A serine in a surface loop marks this site on the archaeal ribonuclease VapC: backbone hydrogen bonds from CDR1 and CDR3 of the starting nanobody converge on it. All structures and binding effects described here come from computation, not from measurement.

Target sequence: MIAVDSNIWIYYLDPTTEEHEKVKSELERVILSEEILTSTIIWMEVSHYLFKVSRLPRGELGGMIKKLLRLSTLRVADFDFAMLNESLDMLSERYRGRIGGRDATILAMMQDFGVKRIMTHDKGFKGLGLEVIDPV

Starting nanobody: QVQLVESGGGLVQPGGSLRLSCAASGFTFSNYVMSWVRQAPGEGFEWVSSILPLGSVHDGDSAKGRFTTSRDDAKNTLYLQMSNLQPEDTGVYYCATVGRRDGRIGYGSWGQGTQVTVSS

Co-folded model of the target and the binder:
């Protein structure tokens, strides 16, 4: 199981980015080989970006995103009250001063599922005892 | 309730072509990674191709350059266009769903298969 950060999903879903082709190649290989962990809060970030930049009609874009969230190889975690408390513990104690709030939500999700592998272009995950895969 | 029904198999001469279809029902087809898998007589299963919900296709070594996988989400149908068929392509061809199963990625539901026979 591998966690996939919002920037990877954004590069995958926005073909106008320079990173798109490299990310598409690596992410699709992972989609076919292992379970992907993501969360509802990650997809609010992905959706926010895509609704700003996409040329698709908004109804069509919304439908596409909902379809992707039901992808048979995805595990979508709910960002709930317990995970919020864990994220706050990561910000205040375990990684204090080393991570932002968004990164804390991902680390909390990964801890809950026992996942130590992440695909991301964010260098902030390096040096946290995780296997970081940057397809860019 | 999940049903996958393969069709379009048959006997063909070397160098010939076939188009396989897989009719799906009982699940939301458009959400699934779908695969073609084949089994030669006395052999294990061989991955032929997979197609993602957004239409990207990934081919196994045996399919590259000869087979084209497609899907029609409106008709809940998976297709395999095979060309330049050789005797080594003889076997039973299955369509399968791909998804999370018992904490792993694997084949979920399978069809009954369709026989493809390539002989001179």
């Amino acid at each position: 199981m591998i966690a996939v950060d919002s920037n990877i999903w954004i590069y995958y879903l926005d073909p106008t980015t320079e990173e798109h082709e490299k990310v598409k190649s690596e992410l699709e290989r992972v989609i076919l080989s292992e379970e992907i962990l993501t969360s509802t809060i990650i997809w609010m970030e992905v959706s926010h970006y895509l609704f700003k930049v996409s040329r698709l009609p908004r109804g069509e874009l919304g439908g596409m995103i909902k379809k992707l969230l039901r992808l048979s190889t995805l595990r979508v975690a709910d960002f709930d009250f317990a995970m919020l408390n864990e994220s706050l513990d990561m910000l205040s104690e375990r990684y204090r001063g080393r991570i932002g709030g968004r990164d804390a939500t991902i680390l909390a999700m990964m801890q809950d599922f026992g996942v130590k592998r992440i695909m991301t272009h964010d260098k902030g995950f390096k040096g946290l005892g995780l296997e970081v895969i940057d397809p860019v | 309730q999940v049903q996958l029904v393969e069709s379009g198999g048959g006997l063909v001469q070397p160098g010939g072509s076939l188009r396989l279809s897989c009719a799906a029902s009982g699940f939301t087809f458009s959400n699934y990674v779908m695969s073609w898998v084949r089994q030669a007589p006395g052999e294990g299963f061989e991955w032929v191709s997979s197609i993602l919900p957004l239409g990207s296709v990934h081919d196994g070594d045996s399919a590259k350059g000869r087979f084209t996988t497609s899907r029609d989400d409106a008709k809940n149908t998976l297709y395999l266009q095979m060309s330049n068929l050789q005797p080594e392509d003889t076997g039973v061809y299955y369509c399968a769903t791909v998804g999370r199963r018992d904490g792993r990625i694997g084949y979920g539901s399978w069809g009954q298969g369709t026989q493809v026979t390539v002989s001179s």

Residues are numbered sequentially along each chain, not by an antibody scheme. The serine is the target's Ser72. Beside it, the binder's CDR2 lies against helices carrying target Glu28, Leu32 and Leu68, while CDR3 reaches target Glu35. Each variant is made from, and compared with, the template, meaning the best design so far.

Q: Should I expect G99S, R100N and I105H to leave binding to the target intact, or change it?

A: Expect a change for the worse. The binder's Arg100 forms a salt bridge with target Glu35 and hydrogen bonds to the backbone of Ser72 and Leu74, whereas the shorter, neutral Asn100 only rests against Glu34 and Glu35. His105 bonds to the backbone of target Ser33 but gives up Ile105's broader packing. Position 99 contributes little either way, and binder Val33 loses its bond to Ser72.

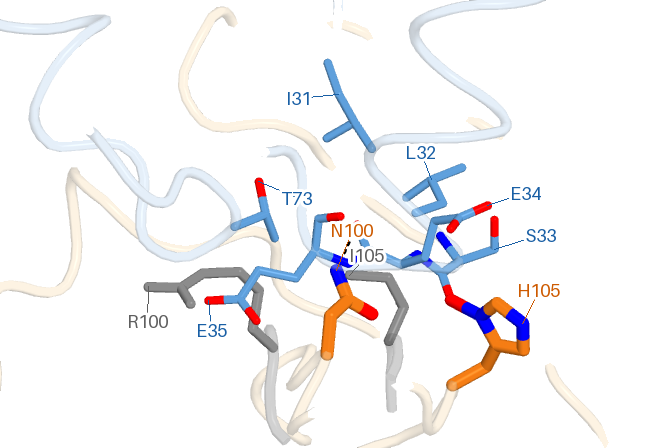
R100N and I105H, with the old binder laid onto the new pose, old side chains in gray, new ones in orange, and target Ile31 to Glu35 and Thr73 in blue. Dashes in these pictures mark polar contacts in a single prediction; the description keeps to bonds found in a majority of the models.

Q: Would the N31G, L54F variant bind the target less well than the template?

A: No, it is predicted to bind better. Where binder Leu54 touches only target Leu68, Phe54 also reaches Tyr12, Leu13, Met64 and Lys67, so the ring probably fills this largely hydrophobic pocket more fully. Gly31 loses Asn31's contact with target Arg70 but keeps the backbone bond to Ser72. Both mutations enter the template, sharing the credit.

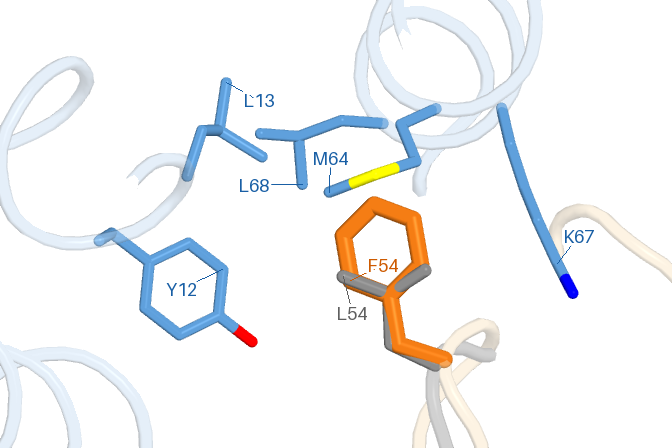
L54F among target Tyr12, Leu13, Met64, Lys67 and Leu68.

Q: Is predicted binding preserved, improved, or reduced following L52V, G103Q and I105L?

A: Greatly reduced, with no reliable pose. In the template, Leu52 lies against target Glu28, Ile31 and Leu32, Gly103 makes backbone bonds to target Met1 and Glu35, and Ile105 covers target Leu32 to Glu34 and Thr73. Valine may fall short of the helix, and glutamine may restrict a loop that glycine leaves flexible.

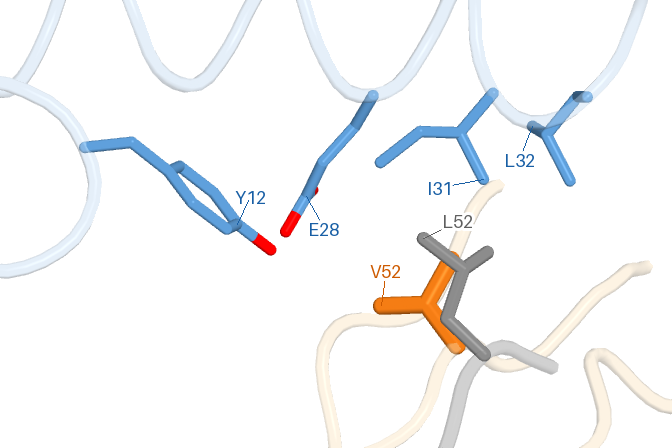
L52V near target Tyr12, Glu28, Ile31 and Leu32.

Q: Which better describes the L52M, R104S, I105L variant: a stronger binder than the template, or a weaker one?

A: A much weaker one, by prediction, and it cannot be placed with confidence. Binder Arg104 only grazes target Glu35, so suspicion falls more on the well-packed Leu52 and Ile105. Their replacements remain hydrophobic, which suggests that shape matters too.

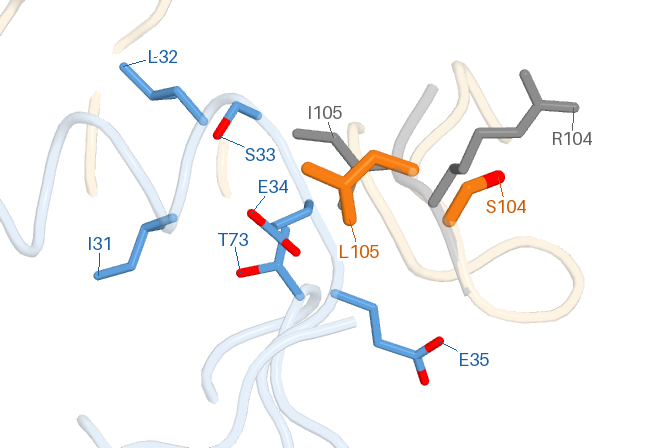
I105L and R104S beside target Ile31 to Glu35 and Thr73.

Q: Could S50Y and V98I cost the binder some of its grip on the target?

A: Yes, the modelled grip loosens. Tyr50 leans on target Leu32, which Ser50 hardly reaches, but binder Ile105 loses its own contact with that leucine. Ile98 keeps valine's backbone bond to target Ser72. The added bulk may displace existing packing.

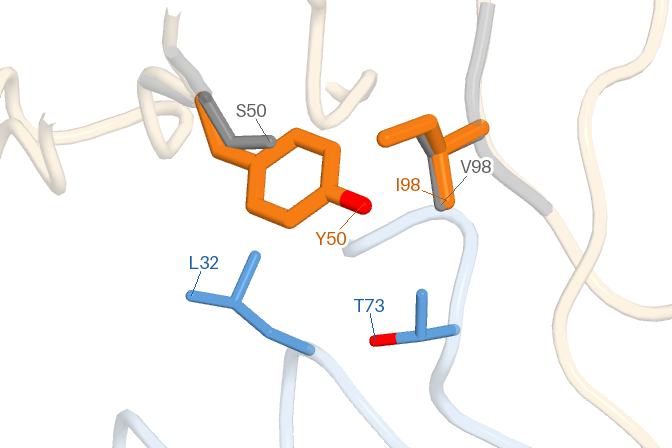
V98I and S50Y with target Leu32 and Thr73.

Q: Should I expect L52Y, P53Y and F54L to leave binding intact, or change it?

A: Expect it to become far worse, with no convincing pose. The binder loses the Phe54 ring, along with Pro53, which sits against target Lys67 and Leu71. Tyrosines may be too large for that spot and for Leu52's place beside target Ile31, though the effects cannot be separated.

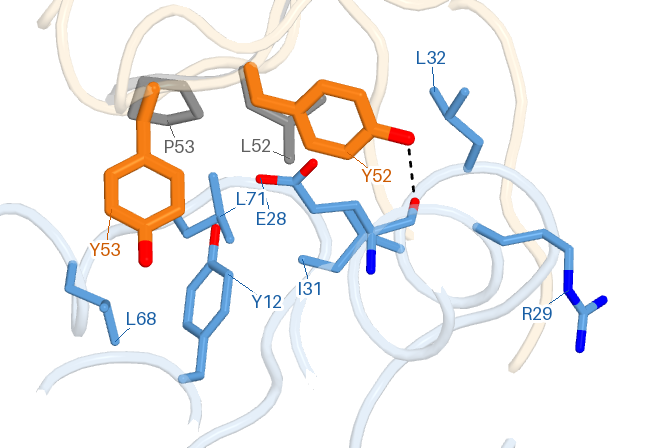
L52Y and P53Y near target Glu28, Ile31, Leu32, Leu68 and Leu71.

Q: Would the G31N, F54L, I105G variant bind less well than the template?

A: Yes, far less well in the prediction, which finds no dependable pose. Two mutations restore starting residues, so this is the starting design with glycine at 105. Since that design does dock, the comparison suggests that Ile105's packing against target Ser33, Glu34 and Thr73 helps hold the binder in place.

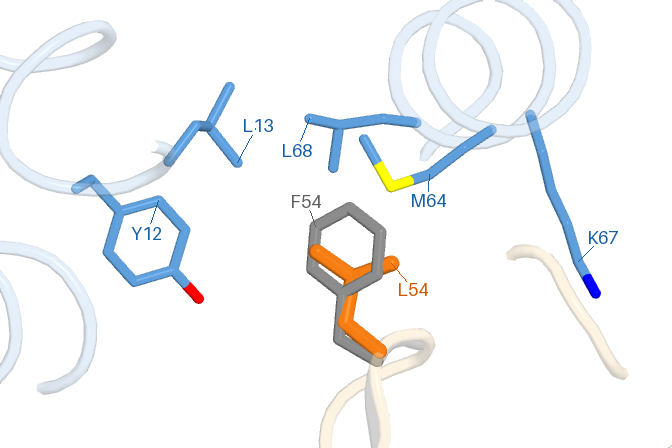
F54L among target Tyr12, Leu13, Met64, Lys67 and Leu68.

Q: Is binding preserved, improved, or reduced following F54K and D102R?

A: Computed binding is sharply reduced, and the pose is uncertain. Lysine replaces the pocket-filling ring with a positive charge, probably unwelcome near target Leu13, Met64 and the likewise positive Lys67. Binder Asp102 only brushes target Glu35, so its contacts say little about the charge reversal.

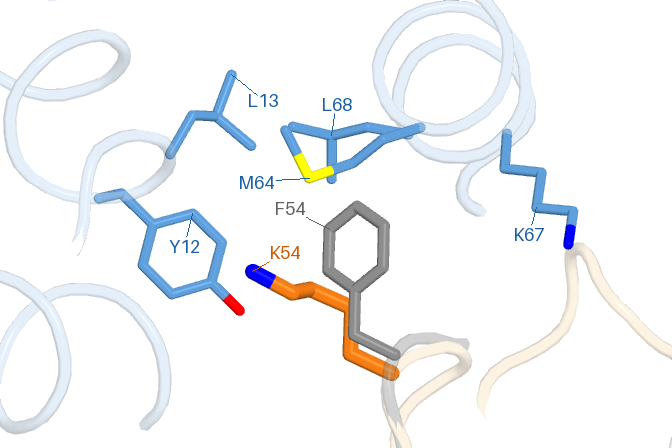
F54K with target Tyr12, Leu13, Met64, Lys67 and Leu68.

Q: Which better describes the P53R, F54T, S56V variant: a stronger binder than the template, or a weaker one?

A: A far weaker predicted binder, lacking a trustworthy pose. Threonine is probably too small for Phe54's pocket, and valine has no hydroxyl to continue Ser56's hydrogen bond with target Glu28. Arginine also brings positive charge to where Pro53 meets target Lys67.

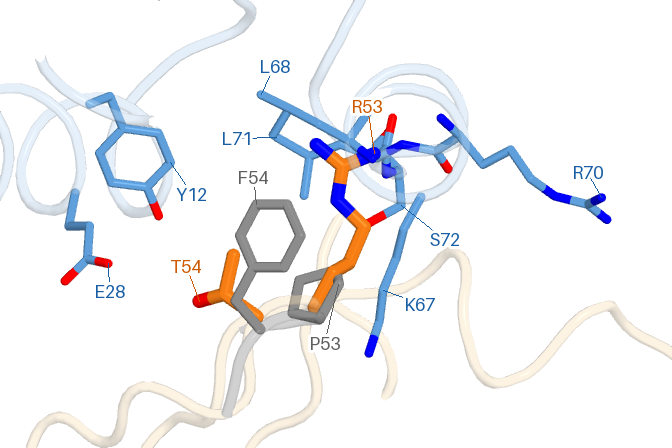
F54T and P53R, laid onto the template's pose, near target Tyr12, Lys67, Leu68 and Leu71.

Q: Could Y32D, P53I and H58W cost the binder some of its grip?

A: No, the predicted grip tightens. Trp58 retains His58's hydrogen bond to target Glu28 and its packing on Glu28 and Leu32, and the larger ring extends along the helix to Ser25 and Arg29. Ile53 keeps the backbone bond to target Lys67 while trading Leu71 for Leu68. Asp32 hydrogen bonds to target Ser72, where Tyr32 simply packs.

Elsewhere, binder Ile105 gains contact with target Glu35, binder Gly31 and Val33 lose their bonds to Ser72, and Phe54 no longer touches Leu68. The wider helix coverage may outweigh these losses, but no mutation is isolated. All three join the template.

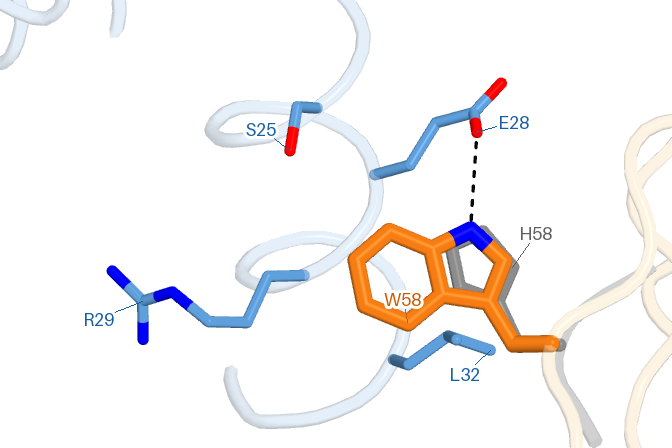
H58W against target Ser25, Glu28, Arg29 and Leu32.

Q: Should I expect S50R and V98I to leave binding intact, or change it?

A: Expect it to worsen. Arg50 keeps Ser50's contact with target Leu32 and adds a bond to its backbone, while Ile98 meets target Thr73 just as Val98 does. These contacts do not explain the decline. As with S50Y, V98I comes along, so either position could be responsible.

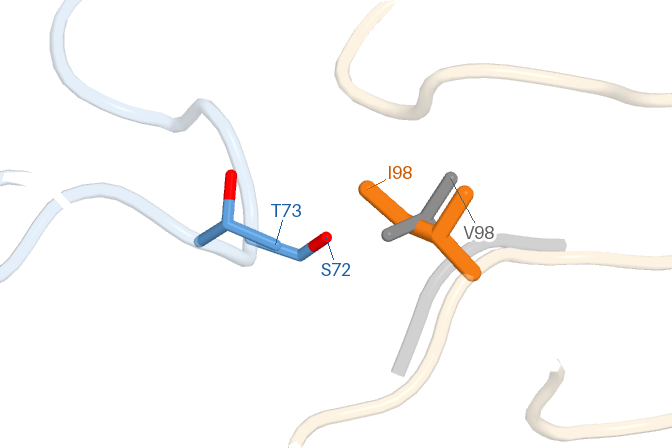
V98I beside target Ser72 and Thr73.

Q: Would the G31F, L52S, F54Q variant bind less well than the template?

A: Yes, it is expected to bind much less well, and no clear pose emerges. Polar side chains replace both Leu52, next to target Ile31 and Leu32, and Phe54 in its pocket, probably stripping CDR2 of much of its hydrophobic hold. Phe31 adds bulk where Gly31 skims target Lys67, Arg70 and Leu71.

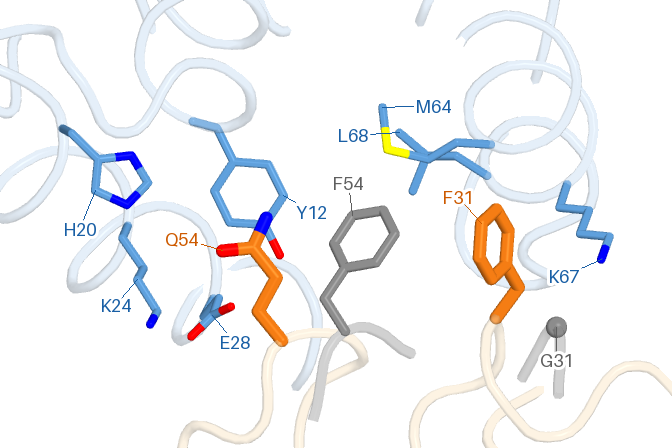
F54Q and G31F with target residues including Tyr12, Met64, Lys67 and Leu68.

Q: Is predicted binding preserved, improved, or reduced following S30E, G31A and F54Y?

A: Roughly preserved. Tyr54 keeps a ring against target Tyr12, Leu13 and Met64, losing Lys67 but bonding to the Met64 backbone. Glu30 exchanges Ser30's backbone bond to target Lys67 for a salt bridge with Arg70, which binder Ala31 also touches. Gains and losses appear to cancel, and the template stays unchanged.

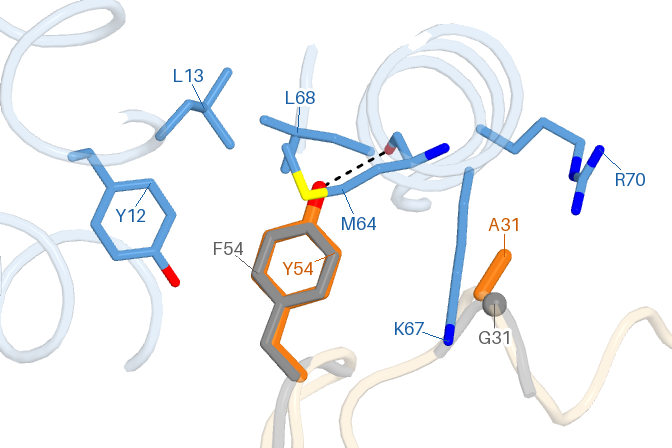
F54Y and G31A with target Tyr12, Leu13, Met64, Lys67, Leu68 and Arg70.

Q: Which better describes the R100E, G103H variant: a stronger binder than the template, or a weaker one?

A: A much weaker one as modelled, without a settled pose. Binder Arg100 pairs with target Glu35, despite lying near the positive Arg75. Glutamate could suit Arg75 but would likely repel Glu35. Histidine may also crowd the spot where Gly103 lightly touches Glu35.

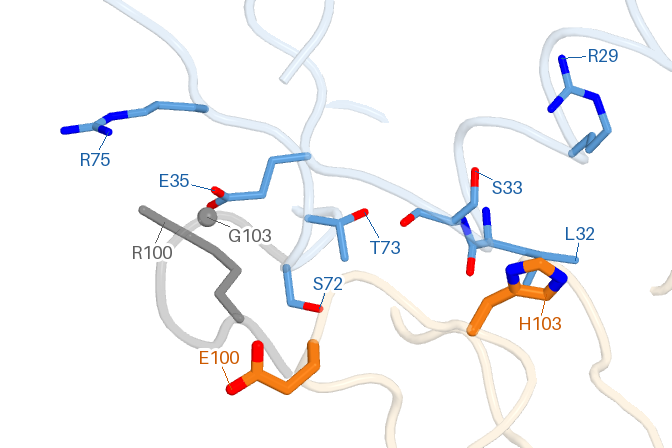
R100E and G103H, laid onto the template's pose, near target Glu35, Ser72, Thr73 and Arg75.

Q: Could L52F and G103V cost the binder some of its grip?

A: Yes, the computed grip loosens greatly. Phe52 touches target Glu28, Ile31 and Leu32 as leucine does, but the pose shifts. Binder Asp73 loses its salt bridge with target Lys67, Arg100 its packing on Glu35, and Ile105 its contact with Ser33. Val103 makes no lasting contact. The larger ring may push the binder out of position, or valine may distort CDR3.

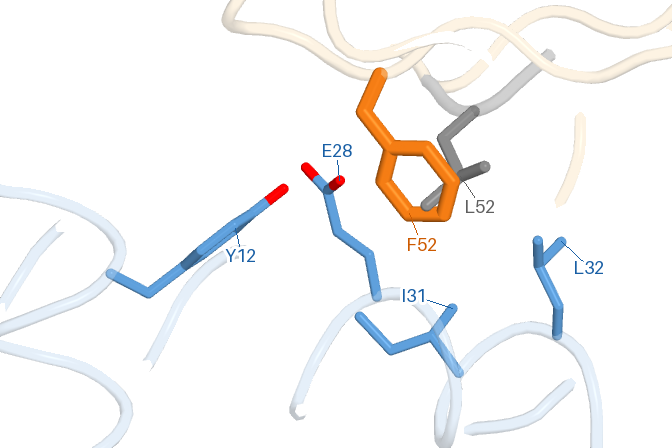
L52F near target Tyr12, Glu28, Ile31 and Leu32.

Q: Should I expect V33A, F54W and I105V to leave binding intact, or change it?

A: Expect a large change for the worse. Trp54 still occupies the pocket, trading target Lys67 for Leu68. Val105 trades target Glu35 for Leu32 and adds a backbone bond to Ser33, while binder position 33 stays marginal. Arg100 and Gly103 even gain bonds to the backbone of target Leu74 and Met1, respectively. The contacts leave so large a drop unexplained.

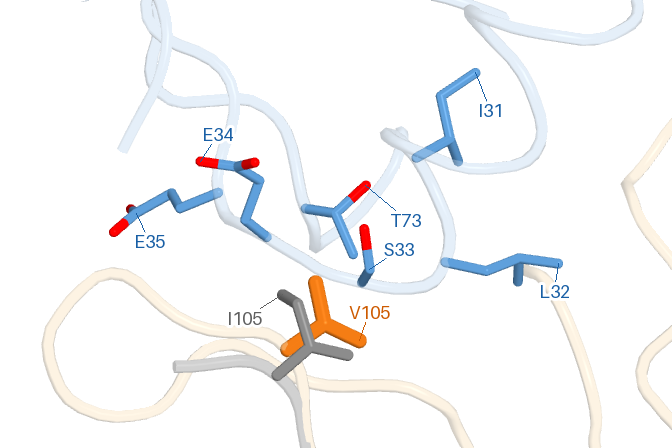
I105V beside target Ile31 to Glu35 and Thr73.

Q: Would the G31E, F54N, S56G variant bind less well than the template?

A: Yes, predicted binding falls steeply, and the placement is unreliable. Small, polar asparagine is probably a poor substitute for the Phe54 ring, and glycine lacks the hydroxyl with which Ser56 bonds to target Lys24 and Glu28. Glu31 might pair with target Arg70, but any such benefit is evidently insufficient.

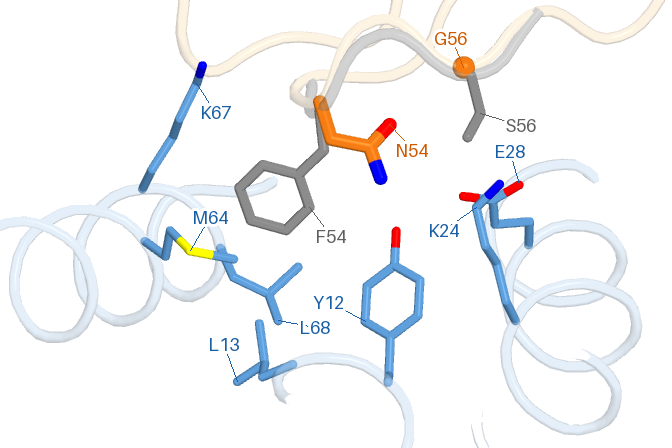
F54N and S56G, laid onto the template's pose, near target Tyr12, Leu13, Lys24, Glu28 and Met64.

Q: Is predicted binding preserved, improved, or reduced following G31D and I105R?

A: Reduced. Asp31 makes a salt bridge with target Arg70, which glycine scarcely touches. Arg105 keeps Ile105's contacts with target Ser33, Glu34 and Thr73, loses Glu35, and adds packing and a backbone bond at Leu32. The contacts alone do not account for the result; perhaps the new polar bonds fail to repay the cost of drawing charged groups out of water.

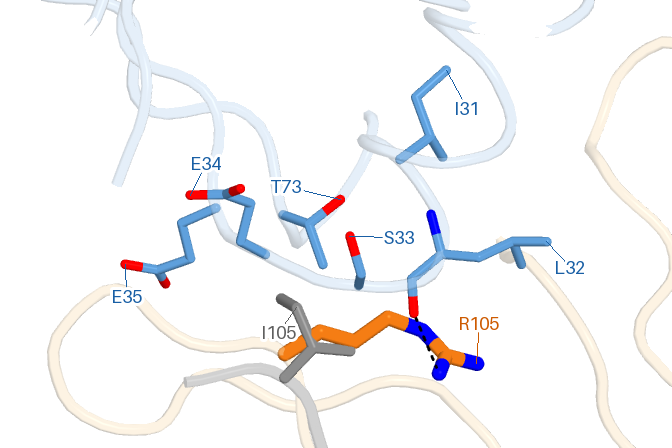
I105R beside target Ile31 to Glu35 and Thr73.

The best design overall carries N31G, Y32D, P53I, L54F and H58W. It is predicted to bind far better than the starting nanobody, with moderate confidence in the modelled interface.

Final sequence: QVQLVESGGGLVQPGGSLRLSCAASGFTFSGDVMSWVRQAPGEGFEWVSSILIFGSVWDGDSAKGRFTTSRDDAKNTLYLQMSNLQPEDTGVYYCATVGRRDGRIGYGSWGQGTQVTVSS

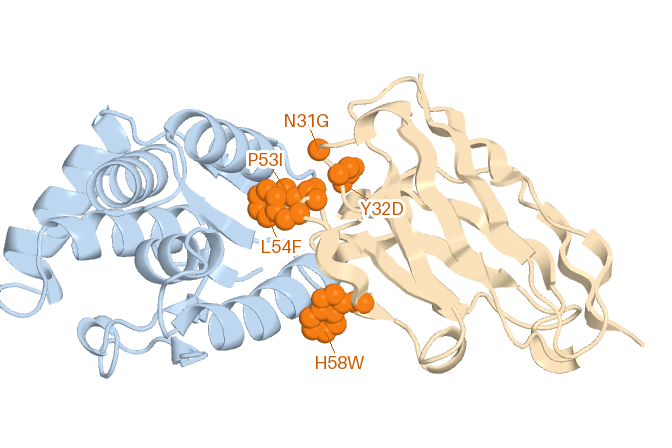
The whole final complex, with the target in pale blue, the binder in pale orange and side chains that differ from the start as orange spheres.

Against this target, the predictions favor a hydrophobic CDR2 fitted closely to the helices. Binder position 54 suits phenylalanine in the pocket of target Tyr12, Leu13, Met64 and Lys67, with tyrosine apparently tolerated. Leu52 covers target Ile31 and Leu32, Ile53 meets Lys67 and Leu68, Trp58 lies along the helix from Ser25 to Leu32, and Ser56 offers a hydroxyl to Lys24 and Glu28. Around this core, the favored binder pairs Arg100 with target Glu35, Asp73 with target Lys67 and Asp32 with target Ser72, and keeps the branched Ile105 against target Ser33 to Glu35.

Because every variant combines mutations, the warnings are inferences. The predictions disfavor small, charged or nonaromatic polar residues at binder position 54, and possibly tryptophan too. They also disfavor replacing Leu52 or Ile105 even with similar side chains, removing the positive charge at 100, replacing Gly103, and enlarging positions 50 and 98 together.